Designing a minibinder against an acyl-ACP thioesterase

The binder covers a patch of strands and neighboring loops on an acyl-ACP thioesterase from Peptostreptococcaceae. Tyrosines and aliphatic side chains lie across this surface, with lysines and arginines around them. The binder, 63 residues long, meets it mainly through its second and third helices.

Target sequence: MLKTYSENYIVDFRDVDRYYDIKIPQLLEIMGTVSTKHTNELGFDPFYLIRQGLAWILYEWKVDIETTKLYAQTIKIETFAVDRKGMYFIRYFGIYDKDDKLIGRAAAKWVVINTMQRKIVKLPQEILEAAKINIEELNENQKYIYDMPEKPLRLEKRQDDFIQTIFPIRFYDIDSNHHANNVKYVDWAIESLHQHEDFLKKYKVSHLSITYKKETGEDGDIICKTYMDNLRTYHEIYSSKNILLTVLELKWTERPQ

Starting binder: MSEEAKELLEELKKMIEEIENYSDDDDNKSYADIIKRFLDNAEDPTPDYLKYFIELLKEVRKS

Folding the sequences together gives this model.
Amino acid sequence: MLKTYSENYIVDFRDVDRYYDIKIPQLLEIMGTVSTKHTNELGFDPFYLIRQGLAWILYEWKVDIETTKLYAQTIKIETFAVDRKGMYFIRYFGIYDKDDKLIGRAAAKWVVINTMQRKIVKLPQEILEAAKINIEELNENQKYIYDMPEKPLRLEKRQDDFIQTIFPIRFYDIDSNHHANNVKYVDWAIESLHQHEDFLKKYKVSHLSITYKKETGEDGDIICKTYMDNLRTYHEIYSSKNILLTVLELKWTERPQ
Amino acid sequence: MSEEAKELLEELKKMIEEIENYSDDDDNKSYADIIKRFLDNAEDPTPDYLKYFIELLKEVRKS
Repeated sequence: MLKTYSENYIVDFRDVDRYYDIKIPQLLEIMGTVSTKHTNELGFDPFYLIRQGLAWILYEWKVDIETTKLYAQTIKIETFAVDRKGMYFIRYFGIYDKDDKLIGRAAAKWVVINTMQRKIVKLPQEILEAAKINIEELNENQKYIYDMPEKPLRLEKRQDDFIQTIFPIRFYDIDSNHHANNVKYVDWAIESLHQHEDFLKKYKVSHLSITYKKETGEDGDIICKTYMDNLRTYHEIYSSKNILLTVLELKWTERPQ
Repeated sequence: MSEEAKELLEELKKMIEEIENYSDDDDNKSYADIIKRFLDNAEDPTPDYLKYFIELLKEVRKS
């Protein structure tokens, strides 16, 4: 029996931008919620690891999305997790439209750490057993989701010209762990293009790749450096102390007329 | 940082670089990159801390 989980979600007015396109940060929040519900159904509440001196650390997100014109539709989020050598999990997502057509896929990489020593540890055996799926029994859509590219995002030497944007850290940006919410970095990257030649009026995100480097504290400003290469953008997000926190690559397509 | 830790750090960096440049195993590349993140964030790592990651990376490569 496959250990997959699915949940329907009605895309509502709060989930879309001024063009009625689903906001990518909101899509990440929806998928994260579905992931949490899956782990709860497996018997592992959010505090399970904390009671053992352990914590989940999100290392990476990758998202491909074909269309963002989802306002007032019921979408389905499917999720399953696969361990890699017992050392880290990749949590996969399928995004299905109202006609049950697969319109997107995503993958998130998670590790477990010992919180006192800040050391990666092997995934707990009971979680591995509970989440185990048989890869050979995946259907065609699930195989496409599983085939999400796994290469780490490497920040290469970026050229010369960049857009610099400074964002204040705001009250709601900080989660219960006293760090900026992982989704907020996507907000900052997209918002860095707000004032650039009507870019956000013309284009929407079709691909997101993000790698988290270091957590930030509760104070100071965020510095985002955005590099443009046609319809690919690269973003480096720094703390006010000029420490690199997160790197992103976004790919863009034209908004439908 | 001790002389032993410096030697272990160089060994670990060479292992990571070898995987990043020459491995065709995407799981190994991902794990090397994750370990690299932890090294970049470590202040004054001890020899035991570094030995742990060296052994961990060796174990992953054998899988």

Every structure and binding effect here is computed, not measured. Mutations are always in the binder, and each design is compared with the current lead, the best so far, which stays in place unless a design improves on it.

Problem: What does R37N, in helix 2, do to the starting design?

Solution: It gives a predicted gain and becomes the current lead. Arg37 lay against the target's Tyr59, Tyr212 and Lys213, hydrogen bonding to the Tyr212 backbone. Asn37 still touches Tyr59 and Lys213 but bonds to the Lys213 backbone instead. A short, neutral amide may sit more comfortably beside that lysine. The binder's Glu20 also gains a salt bridge to the target's Arg154.

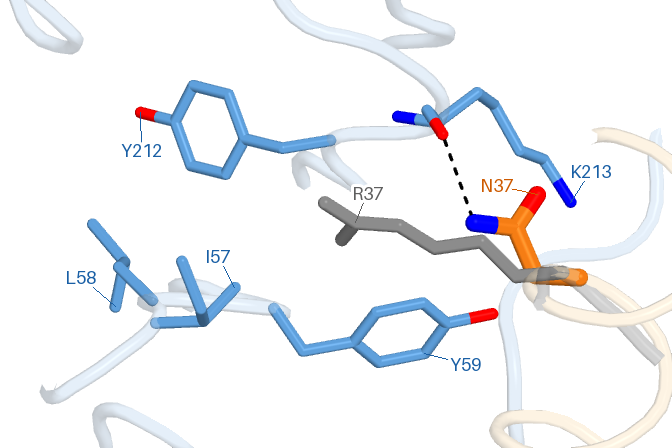
R37N near the target's Tyr59, Tyr212 and Lys213, with the old side chain gray, the new one orange and target residues blue. Here and below, any dashes link polar atoms that lie close in one sampled model; some don't hold up in repeat predictions, and the text doesn't count them.

Problem: What about exchanging aromatics, with Y31F in helix 2 and F53Y in helix 3?

Solution: The pair brings a predicted gain, and both mutations are carried forward. Phe31 keeps the tyrosine's contacts with the target's Met87, Tyr88 and Ile120. Position 53, already against the target's Lys119, now also touches Ile120 and hydrogen bonds to its backbone. The added hydroxyl plausibly helps, though neither mutation is tested alone.

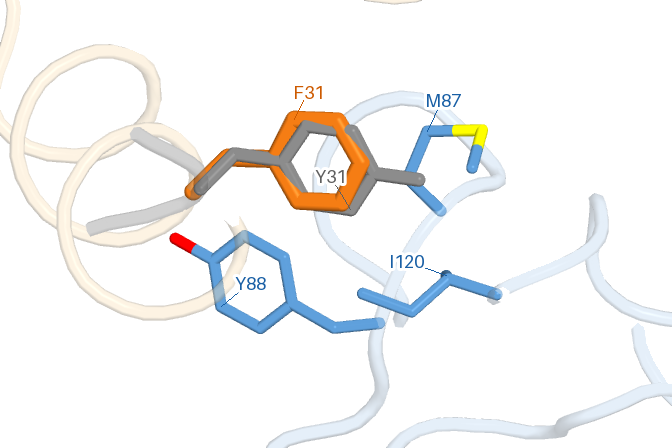
Y31F with the target's Met87, Tyr88 and Ile120.

Problem: How does N28R, early in helix 2, fare?

Solution: The result is a predicted loss. Asn28 hydrogen bonded to the target's Lys85, which Arg28 only grazes, and the binder's Val60 loses its backbone bond to that lysine. Bringing one positive charge toward another is the likely problem.

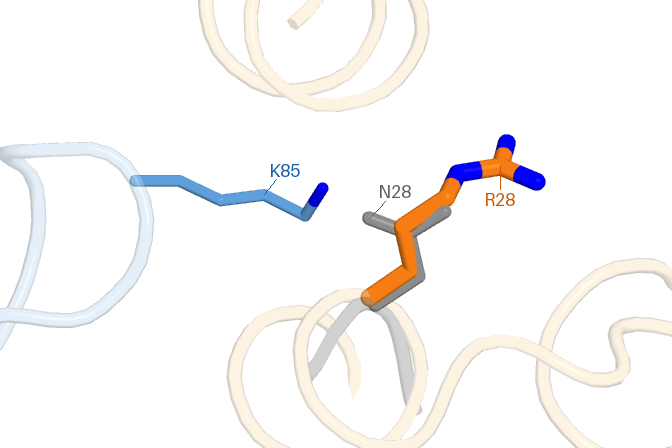
N28R beside the target's Lys85.

Problem: What follows from D27E and F31L in helix 2?

Solution: Predicted binding is essentially unchanged. Glu27 preserves the aspartate's salt bridge to the target's Arg84, along with its proximity to the like-charged Glu150. Leu31 lets go of the target's Ile120 but holds Met87 and Tyr88, which may be enough.

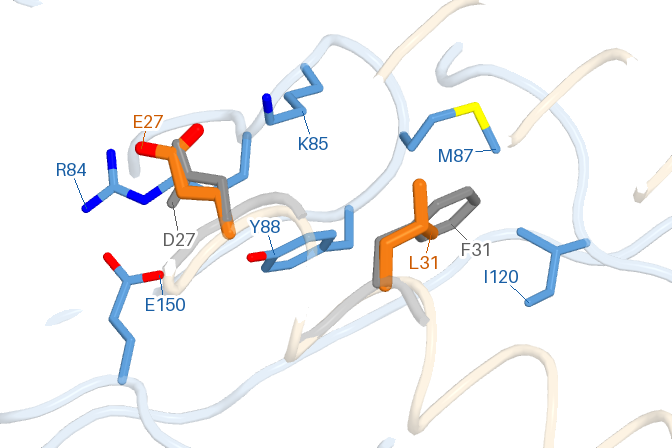
D27E and F31L among the target's Arg84, Lys85, Met87, Tyr88, Ile120 and Glu150.

Problem: How about I34M in helix 2 with S63Q at the C terminus?

Solution: There is no predicted gain or loss to speak of. Met34 keeps the target's Tyr59 and Val111 and trades Lys109 for Tyr88. Gln63 hydrogen bonds to the backbone of the target's Lys85, which serine hardly reached, while the binder's Tyr53 slips off Ile120. These shifts may cancel.

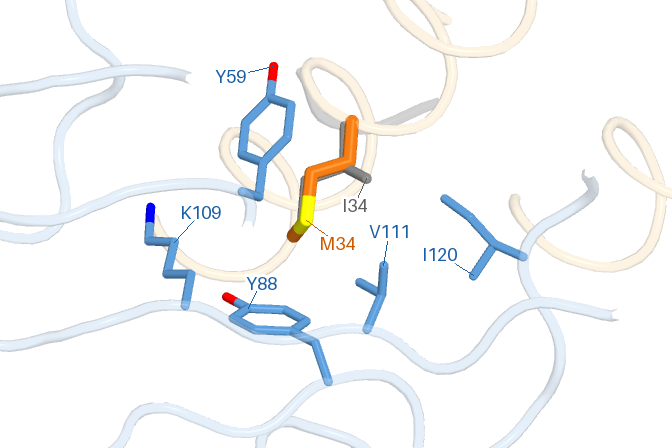
I34M with the target's Tyr59, Tyr88, Lys109, Val111 and Ile120.

Problem: What happens with the adjacent mutations N37Q and F38I?

Solution: Together they produce a predicted loss. The longer Gln37 moves its hydrogen bond from the target's Lys213 backbone to that of Tyr212. Phe38 spanned the target's Val111, Ile113 and Ile120, whereas Ile38 reaches only Ile120. Poorer coverage of this nonpolar patch is a likely cost, but either mutation could contribute.

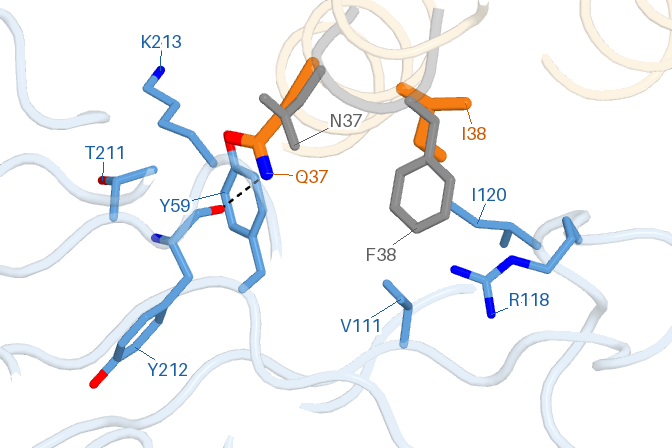
N37Q and F38I near the target's Tyr59, Val111, Ile120, Tyr212 and Lys213.

Problem: What do N28D and F31I do in helix 2?

Solution: The design comes out level in predicted binding. Asp28 turns the hydrogen bond with the target's Lys85 into a salt bridge. Ile31 keeps the target's Met87 and Tyr88 and swaps Ile120 for Lys85, while other binder residues close in on Ile120. The new charge pair brings no net benefit in this combination.

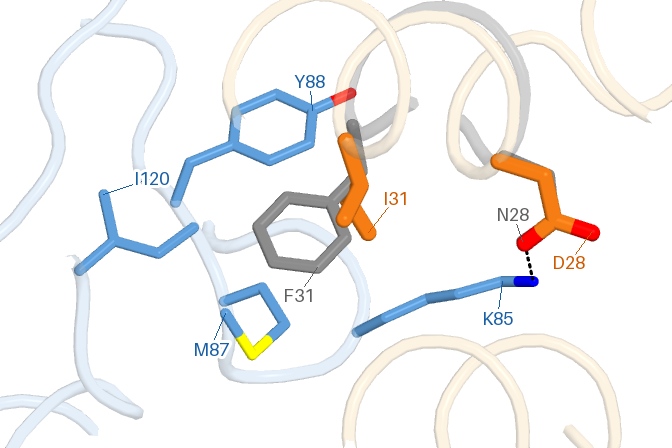
N28D and F31I with the target's Lys85, Met87, Tyr88 and Ile120.

Problem: What is the effect of S30Q and N37Y, both in helix 2?

Solution: A large predicted loss follows. Gln30 retains serine's hydrogen bond to the target's Lys109, but Tyr37 gives up the bond to the Lys213 backbone while adding contact with Tyr212. The binder's Asp27 and Asp33 also lose backbone bonds to the target's Tyr88 and Tyr59, respectively. The extra bulk, at either site or both, may unseat the helix.

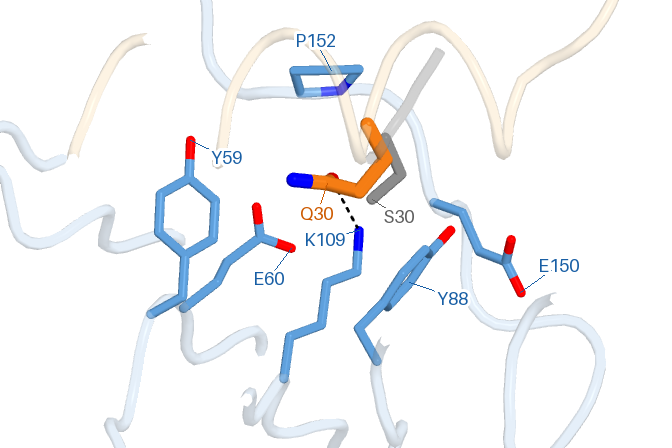
S30Q near the target's Tyr59, Tyr88, Lys109 and Glu150.

Problem: Where do Y53N and E59Y, in helix 3, leave the design?

Solution: Predicted binding holds about steady. Asn53 has no lasting target contact, surrendering Lys119 and Ile120. The binder's new Tyr59 replaces a salt bridge to the target's Lys122 with packing against Lys122 and Met87. That packing, with the binder's Leu56 now touching Ile120, may compensate.

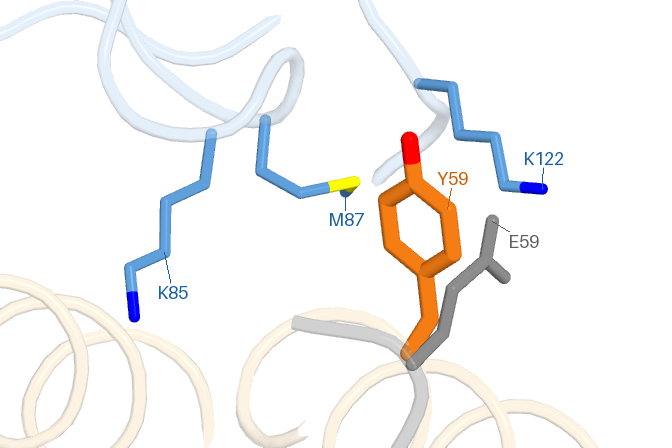
E59Y beside the target's Lys85, Met87 and Lys122.

Problem: What about D25V, in the loop before helix 2, with N41Q further along that helix?

Solution: This combination is a predicted loss. Asp25 formed a salt bridge with the target's Lys85, which valine scarcely touches. Gln41 keeps asparagine's bond to the target's Lys213 backbone and adds contact with Lys214. The missing charge is the more obvious suspect, although contacts elsewhere also disappear.

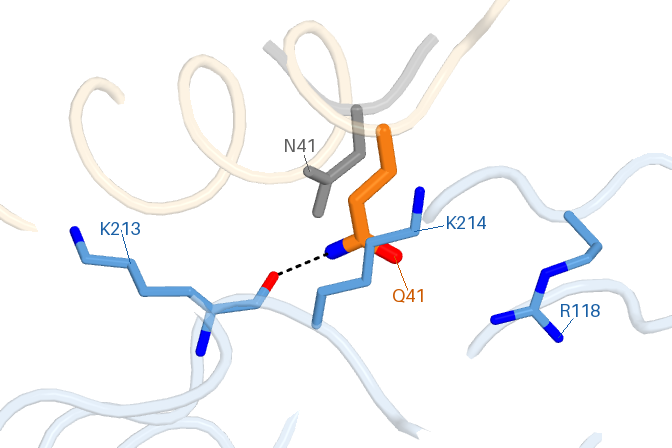
N41Q with the target's Arg118, Lys213 and Lys214.

Problem: What does I34M do alone?

Solution: It makes no appreciable predicted difference. Methionine again exchanges the target's Lys109 for Tyr88 while staying on Tyr59 and Val111. The binder's Tyr49 and Tyr53 lose packing against the target's Lys119 and Ile120, respectively, perhaps offsetting any benefit.

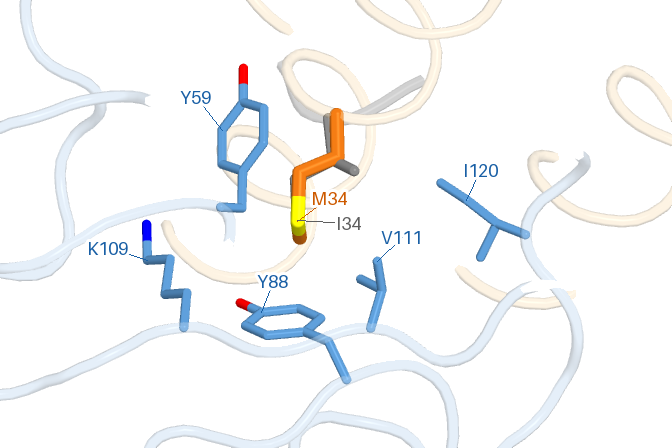
I34M amid the target's Tyr59, Tyr88, Lys109, Val111 and Ile120.

Problem: How do two methionines, F38M and Y53M, compare with the rings they replace?

Solution: They lead to a predicted loss. Met38 keeps only the target's Ile120, dropping Val111 and Ile113, and Met53 loses hold of the target altogether. Since losing Tyr53 was tolerated in another pairing, and isoleucine at 38 left the same gap, suspicion leans toward position 38.

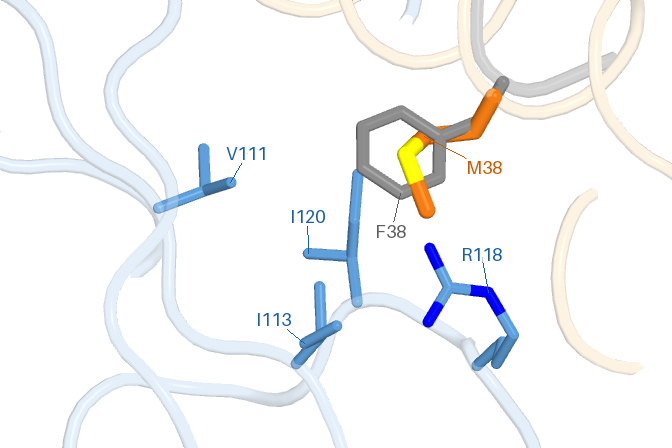
F38M near the target's Val111, Ile113, Arg118 and Ile120.

Problem: What comes of D25N in the loop and Y49H in helix 3?

Solution: The design shows a predicted loss. Asn25 has nearly aspartate's shape but no charge, and the salt bridge to the target's Lys85 disappears. His49 leaves the target's Lys119, where tyrosine rested, and merely brushes Gln117. This echoes the design containing D25V, though the histidine may share the blame.

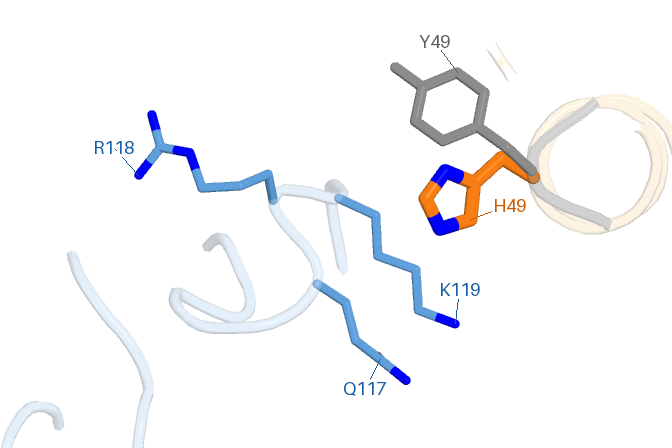
Y49H beside the target's Gln117, Arg118 and Lys119.

Problem: What if I34M is paired with Y52H in helix 3?

Solution: A predicted gain makes this the current lead, with both mutations kept. Met34 reaches the target's Tyr88 as before. His52, like tyrosine, rests on the target's Lys119 and bonds to the Ile120 backbone. Further along, the binder's Glu59 now packs against the target's Met87 and Lys122, and Ser63 against Lys85. Because I34M alone was neutral, Y52H appears to matter, by itself or with the methionine. Its own contacts do not explain why.

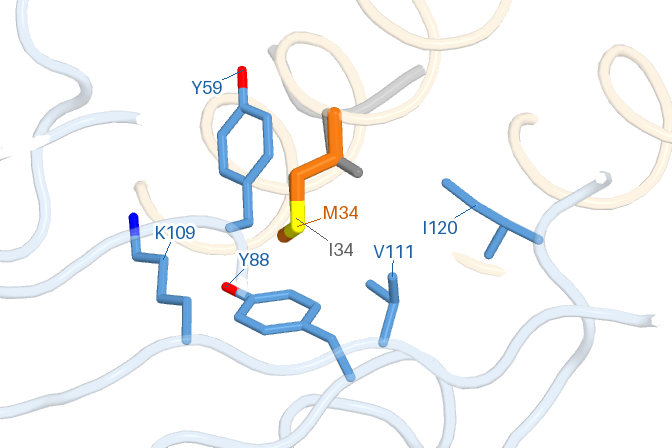
I34M surrounded by the target's Tyr59, Tyr88, Lys109, Val111 and Ile120.

Problem: What does M34L do at this central position in helix 2?

Solution: It causes a large predicted loss. Leu34 touches the target's Ile120 instead of Tyr88, and its neighbors suffer: the binder's Asp33 loses a hydrogen bond to the target's Tyr59, Asn37 leaves that ring, and Phe38 leaves Val111. Isoleucine managed without Tyr88, so the likelier cause is that leucine's branching disturbs the surrounding fit.

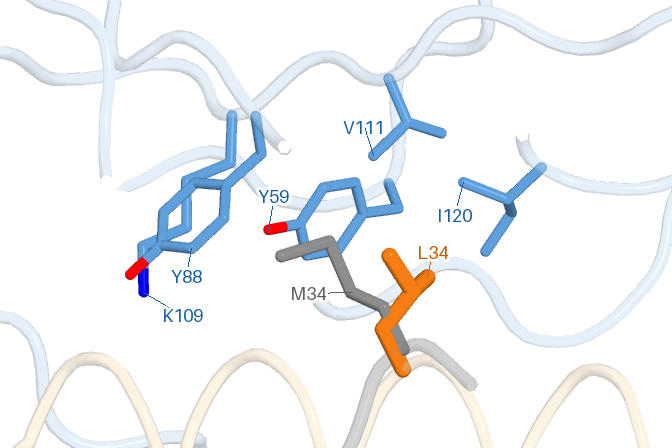
M34L with the target's Tyr59, Tyr88, Lys109, Val111 and Ile120.

Problem: How do D26Q and F31L, both in helix 2, perform?

Solution: The prediction is essentially flat. Asp26 lay against the target's Glu150, which Gln26 barely reaches, and Leu31 keeps only Met87 of phenylalanine's partners. Relief from neighboring negative charges might balance the thinner packing.

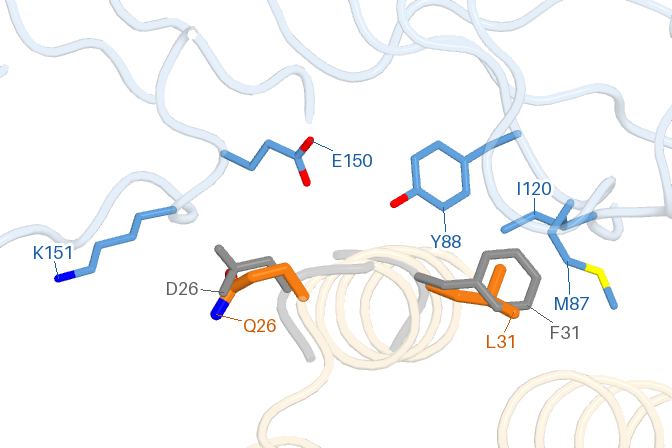
D26Q and F31L near the target's Met87, Tyr88, Ile120 and Glu150.

Problem: What results from D33E and L39V in helix 2?

Solution: A predicted loss is the outcome. Glu33 gains a salt bridge to the target's Lys213 but gives up aspartate's side-chain hydrogen bond to Tyr59 and its contact with Pro152. The shorter acid may fit better. Neither residue at 39 steadily touches the target, although valine could weaken the helix.

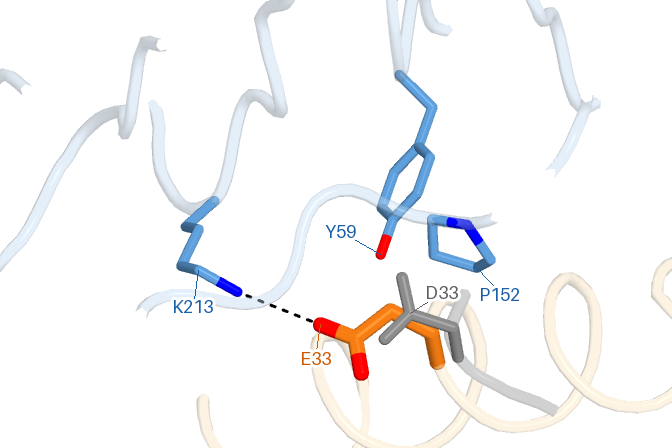
D33E with the target's Tyr59, Pro152 and Lys213.

Problem: What does shortening an acid in helix 3, with E59D, change?

Solution: Predicted binding barely moves. Asp59 keeps the salt bridge to the target's Lys122 and loses glutamate's contact with Met87, which appears dispensable.

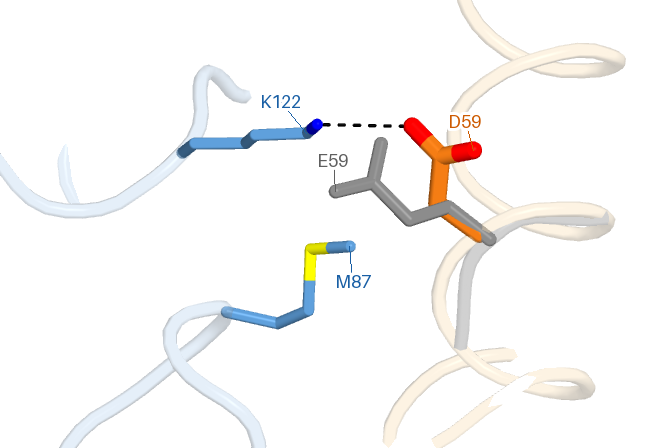
E59D beside the target's Met87 and Lys122.

The best design overall carries Y31F, I34M, R37N, Y52H and F53Y. It represents a large predicted gain over the start, and its interface is modelled with confidence.

Final binder: MSEEAKELLEELKKMIEEIENYSDDDDNKSFADMIKNFLDNAEDPTPDYLKHYIELLKEVRKS

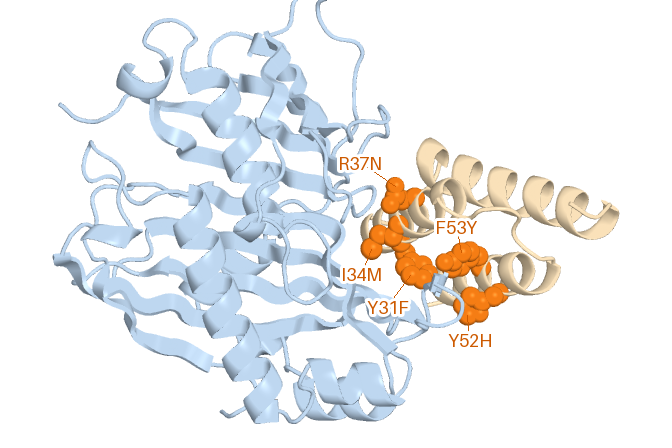
The final complex, with the target pale blue, the binder pale orange and side chains that differ from the start as orange spheres.

The predictions favor a closely fitted nonpolar center on helix 2. Binder position 34 takes methionine or isoleucine against the target's Tyr59 and Val111, with leucine strongly disfavored in the setting tested. Phe38 covers the target's Val111, Ile113 and Ile120 better than either replacement. Position 31, over the target's Met87, accepts several hydrophobic shapes.

Around that center, the predictions favor short polar side chains, most directly Asn37 at the target's Lys213 backbone. Paired mutations also suggest keeping the binder's Ser30 by Lys109, Asp33 by Tyr59 and Asp25 by Lys85. Either acid serves at 27, facing the target's Arg84, and at 59, facing Lys122. On helix 3, the favored design sets Tyr49, His52 and Tyr53 along the target's Lys119 and Ile120, though Tyr53 seems replaceable. The changes to avoid are a positive charge near the target's Lys85 and, more tentatively, removing the charge at 25, adding bulk at 30 and 37, or losing the ring at 38.